The starting design is a nanobody whose CDR3 loop runs along a strand of its target, an antibiotic biosynthesis monooxygenase family protein from unclassified Allomuricauda.

Starting design: DVQLVESGGGLVQAGGSLRLSCAASGFTLSDYSTYWGRQAPGKGREWVSGIWAPDGYIAYASSVKGRFTISRDNAKNTLYLQMNNLKPEDTALYYCVKLEYSVSEDGDGEKITLYWGQGTQVTVSS

Target: MYVVIYKFEVTQGQEPQFKKAWAKLTKAFMEHASSLGSRLHTDKNGDFIAYAQWPDEETFVQSKSRLPKYAMELGPQMEALCISISIIHRLNVTMDFLKRG

In silico complex, binder last:
């Protein structure tokens, strides 16, 4: 299982719109590109941190190419609300002790 | 020293046309993905259209598809947006945007930074 950690520096005042845009893009990846889901967090500086889970690295690398045409604008629309977007970590899961509710 | 200077905005009647220009300096326009964005009063920033580097792929937001045309003149280092059949909801400050890609020094991260111009006002009256 492969994990990507994102950091989003969102333009001040655009946070509600960013969350909506991020959710639309995330749902498209889950529906069309085999994403195993994602979680969005805020840190103490007000930046957004996303934990994104994939079956493997190849699925992640090919994810944008698997989106249908209607979803191609979802990435740019989320980007327009940000100052910057970073991948801060690329991880392989070695042990998993998360509770399933 | 990177500069993006938009021009060509103004007041126009609904159904009219305008052509926006973005003069780029300090970088070669065709080497970077570049966008037109806009922001209406009291709304968030919105992506309108883009040209991706290096292949030159072009895409449009669904709200403007069929009415707006993005292009560039590499000799003039200038990005254009031809806007036809303008509607009151197209009223906004329009920005030229450059995407800057960087990699962290430790090699484990990557970052995209968006650089926005100052914008040119487009006002569409009913």
């Amino acid at each position: 299982m492969y994990v990507v950690i994102y950091k989003f520096e969102v333009t001040q005042g655009q946070e509600p719109q960013f969350k909506k845009a991020w959710a639309k893009l995330t749902k498209a990846f889950m529906e069309h590109a085999s994403s195993l889901g994602s979680r969005l967090h805020t840190d103490k500086n007000g930046d957004f941190i996303a934990y994104a889970q994939w079956p493997d690295e190849e699925t992640f690398v090919q994810s944008k190419s698997r989106l249908p045409k209607y979803a191609m604008e979802l990435g740019p629309q989320m980007e327009a609300l940000c100052i910057s977007i970073s991948i801060i970590h690329r991880l392989n899961v070695t042990m998993d002790f998360l509770k399933r509710g | 020293d990177v500069q993006l200077v938009e021009s060509g905005g103004g007041l126009v009647q609904a159904g009219g046309s305008l052509r926006l220009s973005c003069a780029a300096s300090g970088f070669t326009l065709s080497d970077y993905s570049t966008y037109w964005g806009r922001q209406a009063p009291g709304k968030g920033r919105e992506w309108v259209s883009g040209i991706w580097a290096p292949d030159g792929y072009i895409a449009y937001a669904s709200s403007v598809k069929g009415r707006f045309t993005i292009s560039r003149d590499n000799a003039k280092n200038t990005l254009y947006l031809q806007m036809n059949n303008l509607k009151p909801e197209d009223t906004a400050l329009y920005y030229c945007v450059k995407l800057e890609y960087s990699v962290s020094e430790d090699g484990d991260g990557e970052k995209i930074t968006l650089y926005w111009g100052q914008g040119t006002q487009v006002t569409v009256s009913s």

All structures and outcomes here are computed, by scoring modelled interfaces, rather than measured. Numbering is sequential along each chain, and residues are the binder's unless marked as the target's.

E110, I112 and L114 form backbone hydrogen bonds with target I87, I85 and I83, while Y35, W47, W52 and W116 meet a neighbouring target helix.

## Trial 1

Problem: What follows from Y to F at position 35 and L to F at position 114?

Solution: The modelled interface improves, and both edits are kept. F35 trades a hydrogen bond to target E79 for contact with target A80. F114 adds side-chain contact along target C82 to I85. Greater burial may explain the gain, though neither edit is isolated.

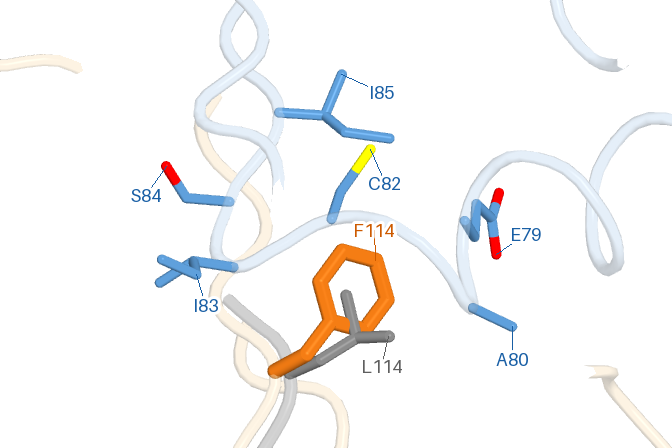
L to F at position 114, with the old side chain gray, the new one orange and target residues, including E79 and I85, blue. Dashes in these pictures mark polar contacts in a single prediction; the description keeps to bonds found in a majority of the models.

## Trial 2

Problem: How do I to G at position 112 and F to L at position 114 fare?

Solution: The design is far less likely to bind, by the model. No reliable pose emerges. Both positions previously paired with the target strand, and flexible glycine may loosen that pairing.

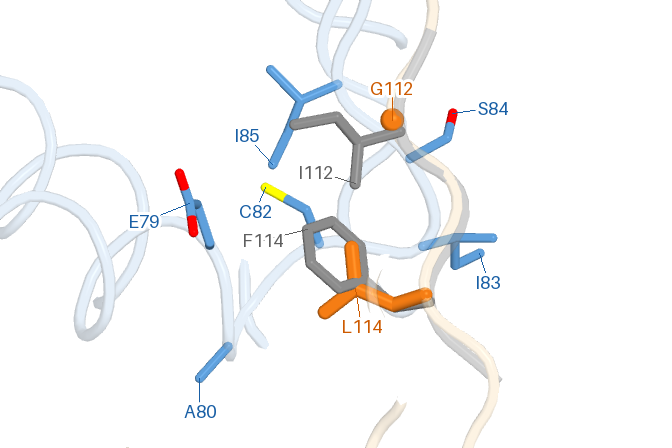
I to G at position 112 and F to L at position 114, beside target I83 and I85.

## Trial 3

Problem: What about S to M at position 104 and D to Y at position 106?

Solution: The result is far inferior by the score. The original residues only graze target I87 to H89, and the variant cannot be placed confidently. Bulkier side chains might disturb the loop's shape.

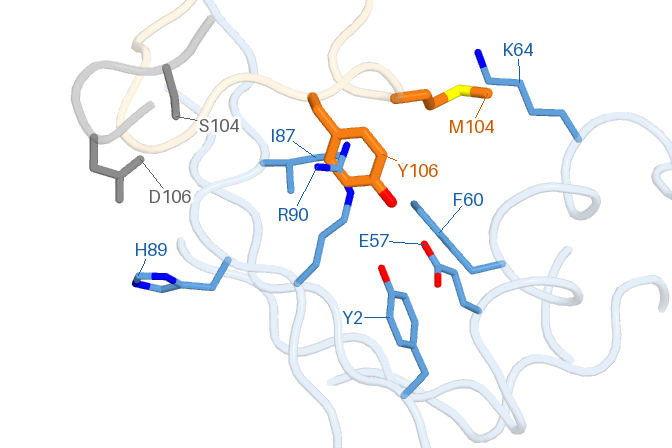
S to M at position 104 and D to Y at position 106, overlaid on the earlier pose near target I87 and H89.

## Trial 4

Problem: What comes of K to R at position 111, I to L at 112, T to V at 113 and F to W at 114?

Solution: The modelled interface deteriorates sharply. R111 gains a salt bridge to target E9, but W114 shifts toward the helix and loses the backbone bond to target I83. Contacts from F35 and R45 also disappear. Tryptophan may be too large here.

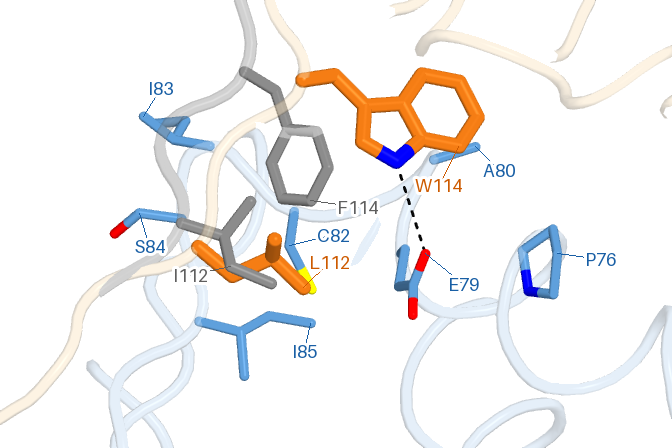
I to L at position 112 and F to W at position 114, near target P76, E79 and I83.

## Trial 5

Problem: What does G to Q at position 109 do?

Solution: The design is expected to be a stronger binder, and the edit is kept. Glycine merely brushes target I87, whereas glutamine rests against target I88 and hydrogen-bonds to its backbone, probably extending the grip along the strand. K65 also comes near the like-charged target K69.

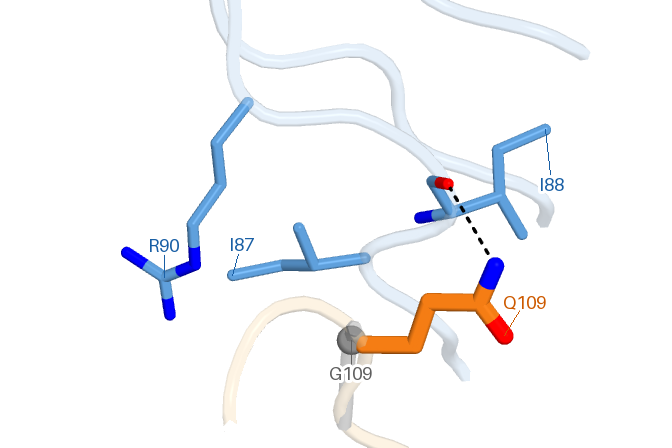
G to Q at position 109, beside target I87, I88 and R90.

## Trial 6

Problem: How do L to I at position 29, K to R at 111, I to L at 112 and F to M at 114 fare?

Solution: The score is about level, so none is kept. Flexible, nonpolar M114 reproduces phenylalanine's contacts, and position 29 stays off the interface. R111 forms a salt bridge with target E9 and L112 reaches target E79, without net benefit.

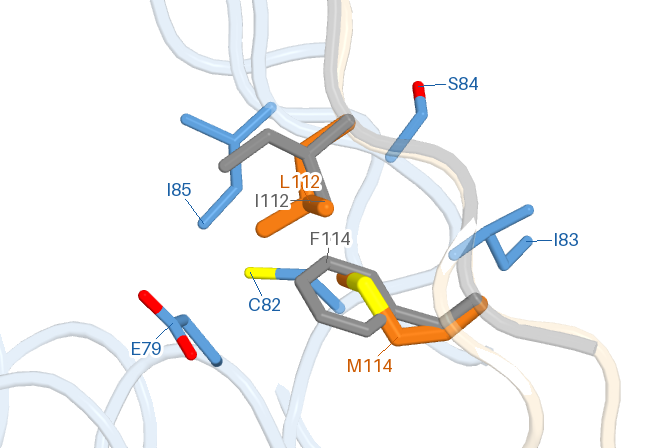
I to L at position 112 and F to M at position 114, near target E79 and I85.

## Trial 7

Problem: What follows from S to D at position 33, I to T at 58, D to Q at 108 and I to L at 112?

Solution: The model makes binding less likely. Position 108 loses its backbone hydrogen bond to target R90, while 112 stays paired with target I85. The lost bond may matter, though 33 and 58, which lack steady target contact, could act indirectly.

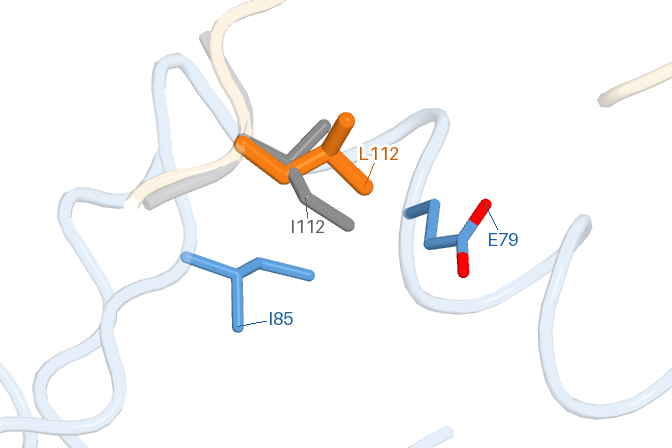
I to L at position 112, beside target E79 and I85.

## Trial 8

Problem: What does F to Y at position 35 do alone?

Solution: The modelled interface deteriorates. Y35 only skims target E79 and A80, and W116 moves from target A80 to target I83. The added hydroxyl finds no hydrogen bond to the target here, so it may disrupt packing without compensation.

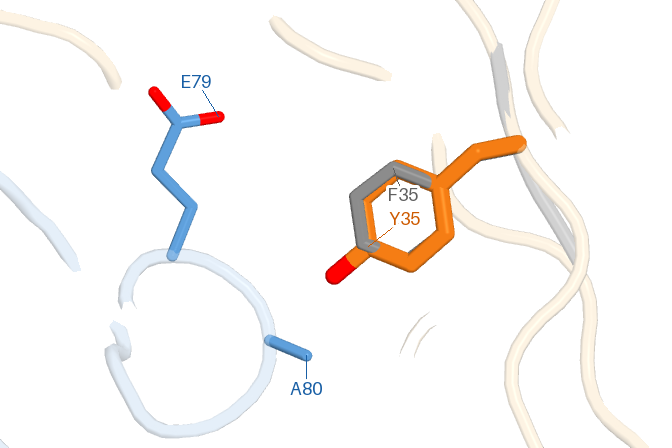
F to Y at position 35, beside target E79 and A80.

## Trial 9

Problem: How does I to L at position 112 fare by itself?

Solution: Predicted binding is essentially unchanged, and I112 stays. Both similarly sized residues pair with target I85 through the backbone, which probably explains the tolerance.

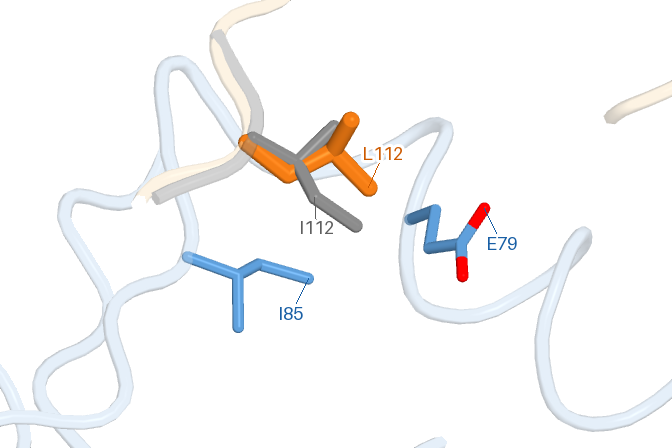
I to L at position 112, with target E79 and I85.

## Trial 10

Problem: What about F to M at position 35?

Solution: The design is about as likely to bind, by the model, and F35 stays. Methionine gives up contact with target A80 and only brushes target E79, suggesting that the former contact is dispensable.

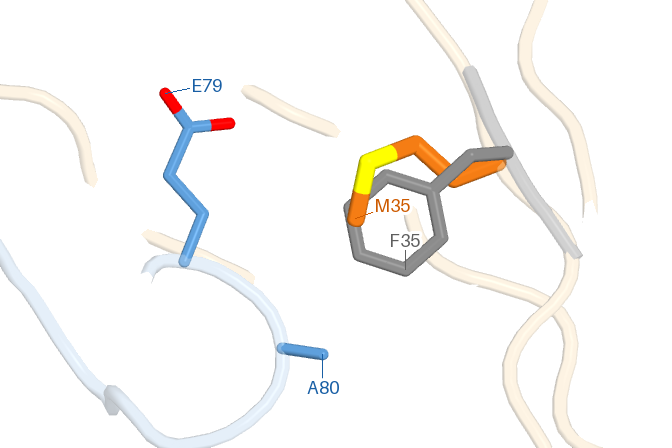
F to M at position 35, near target E79 and A80.

## Trial 11

Problem: What comes of P to V at position 54 and I to L at position 112?

Solution: A weaker binder is expected. L112 keeps its bond to target I85 and is neutral alone, which implicates V54. Neither residue at 54 steadily touches the target, so contacts offer no explanation; rigid proline may help shape CDR2.

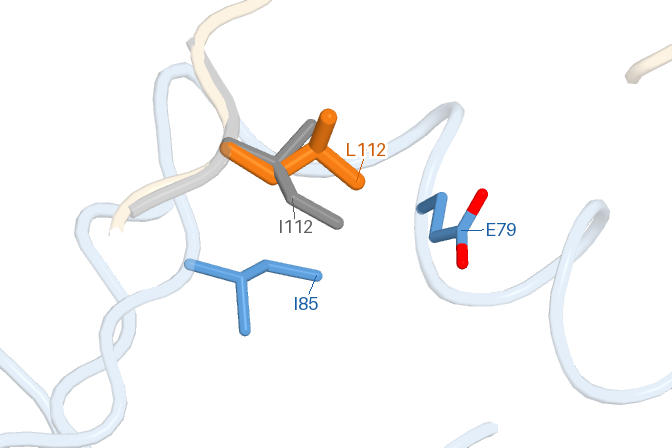
I to L at position 112, near target E79 and I85.

## Trial 12

Problem: How do F to Y at position 35, W to Y at 52, Q to H at 109 and F to I at 114 fare?

Solution: The variant is inferior by the score. H109 preserves glutamine's contacts, but Y35 and Y52 scarcely reach the helix, I114 touches less of the strand, and D108 loses its bond to target R90. Thinner packing is a plausible cause.

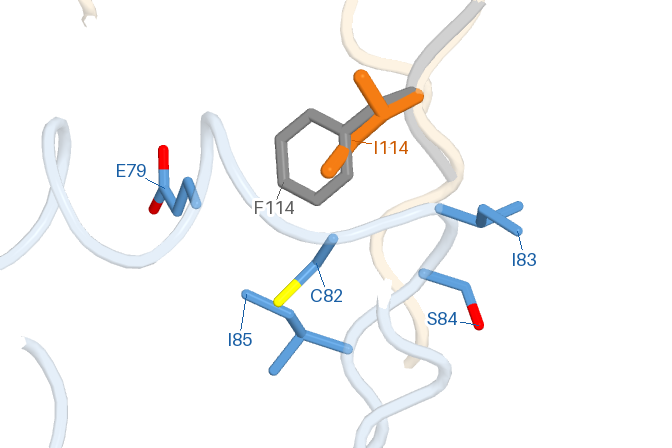
F to I at position 114, beside target E79 and C82 to I85.

## Trial 13

Problem: What follows from W to L at position 52, G to S at 107, I to Y at 112 and F to R at 114?

Solution: Binding becomes far less likely, by the model. With no dependable pose, the cause is uncertain. Charged arginine may suit phenylalanine's site poorly, or tyrosine may crowd the pairing with target I85.

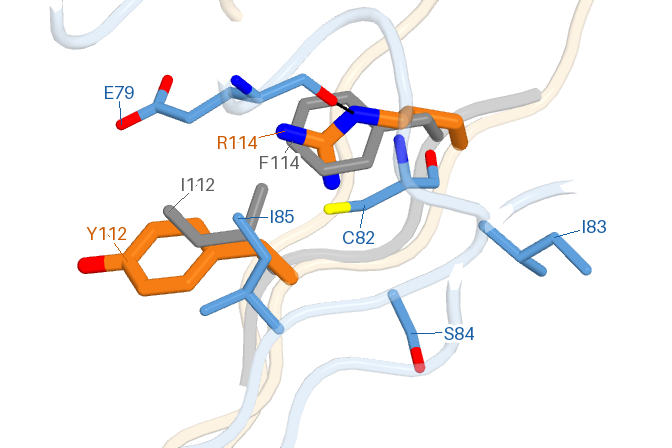
I to Y at position 112 and F to R at position 114, near target I83 and I85.

## Trial 14

Problem: What about F to L at position 35, D to S at 108, Q to S at 109 and I to V at 112?

Solution: The design is expected to be a much weaker binder. L35 loses touch with the target, and the serines lose the hydrogen bonds to target R90 and I88, although V112 stays paired. Together, the smaller side chains probably loosen the hold on both helix and strand.

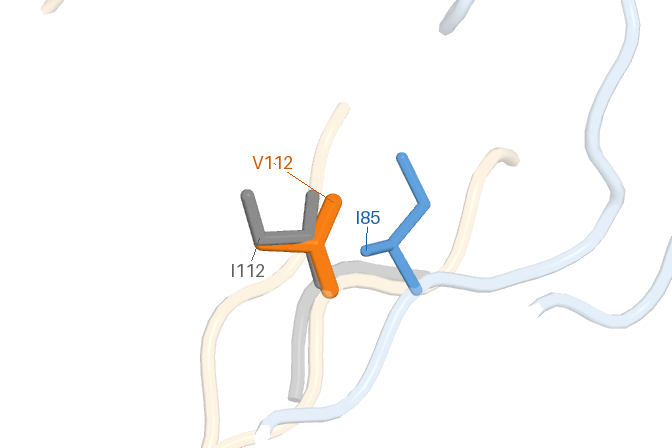
I to V at position 112, beside target I85.

## Trial 15

Problem: What comes of F to Y at position 35, D to Q at 108, I to L at 112 and F to L at 114?

Solution: The variant is superior by the score and becomes the best design so far. Y35 meets target P76 and hydrogen-bonds to target E79, which L112 now touches as L114 withdraws. Backbone bonds at 108, 112 and 114 persist, and K65 leaves target K69. Since Y35 alone is unfavourable and L112 alone neutral, the gain may depend on the combination.

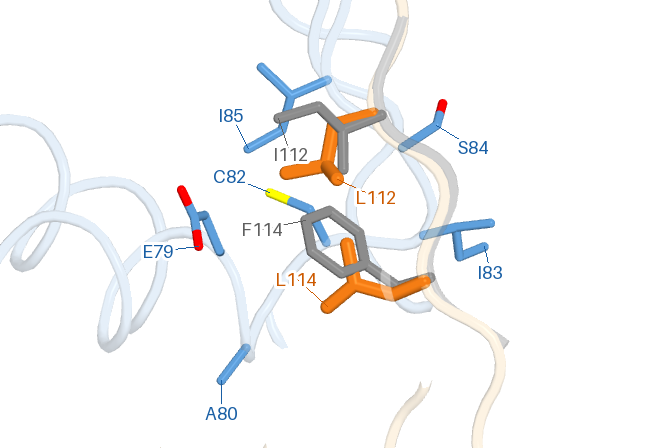
I to L at position 112 and F to L at position 114, near target E79, I83 and I85.

## Trial 16

Problem: How do L to P at position 99 and Y to R at position 101 fare?

Solution: The modelled interface rates about the same, and neither edit is kept. P99 loses a faint contact with target E79, and R101 approaches the like-charged target K64. New CDR2 contacts with target K69 and M72 may offset hydrogen bonds lost by Y35, R45 and W47.

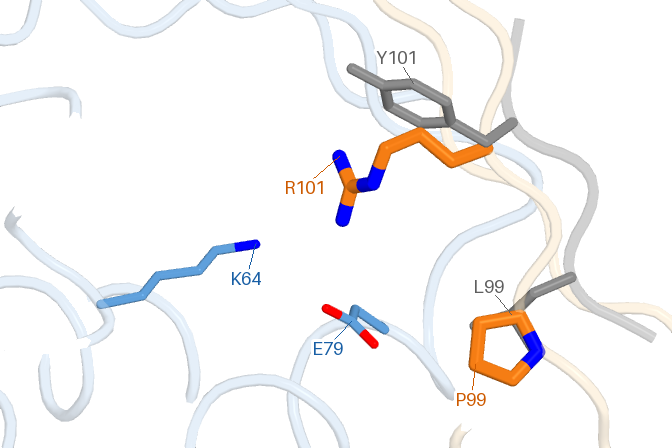
L to P at position 99 and Y to R at position 101, with target K64 and E79.

## What the predictions favor

The overall best design comes from trial 15. It is far superior to the start by the score, and differs from it only in Q108, Q109 and L112.

Final design: DVQLVESGGGLVQAGGSLRLSCAASGFTLSDYSTYWGRQAPGKGREWVSGIWAPDGYIAYASSVKGRFTISRDNAKNTLYLQMNNLKPEDTALYYCVKLEYSVSEDGQQEKLTLYWGQGTQVTVSS

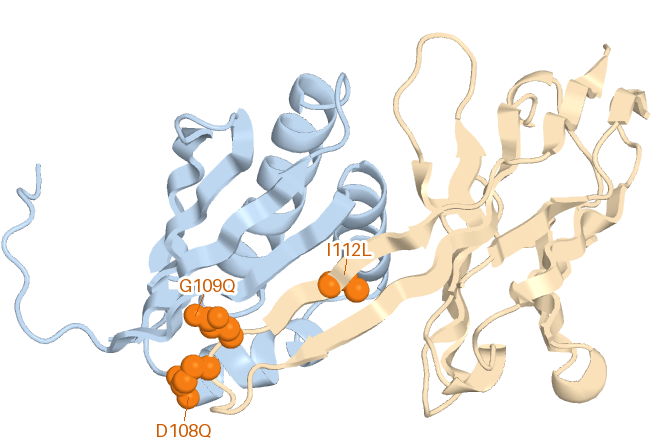
The final complex, with the target pale blue, the binder pale orange and side chains that differ from the start as orange spheres.

The predictions favor a CDR3 that pairs with the target strand through positions 110, 112 and 114, with E110 forming a salt bridge to target R90. Glutamine at 109, reaching target I88, is the only edit that helps when made alone. Position 112 suits isoleucine or leucine, and 114 accepts leucine, phenylalanine or methionine, depending on its neighbours. Aromatic W47, W52 and W116 cover the target helix, and tyrosine at 35 appears most useful when it can bond to target E79.

The predictions disfavor replacing P54 with valine. They also argue against glycine or tyrosine at 112, tryptophan or arginine at 114, bulky residues at 104 and 106, and serines at 108 and 109, although these warnings all rest on combined edits.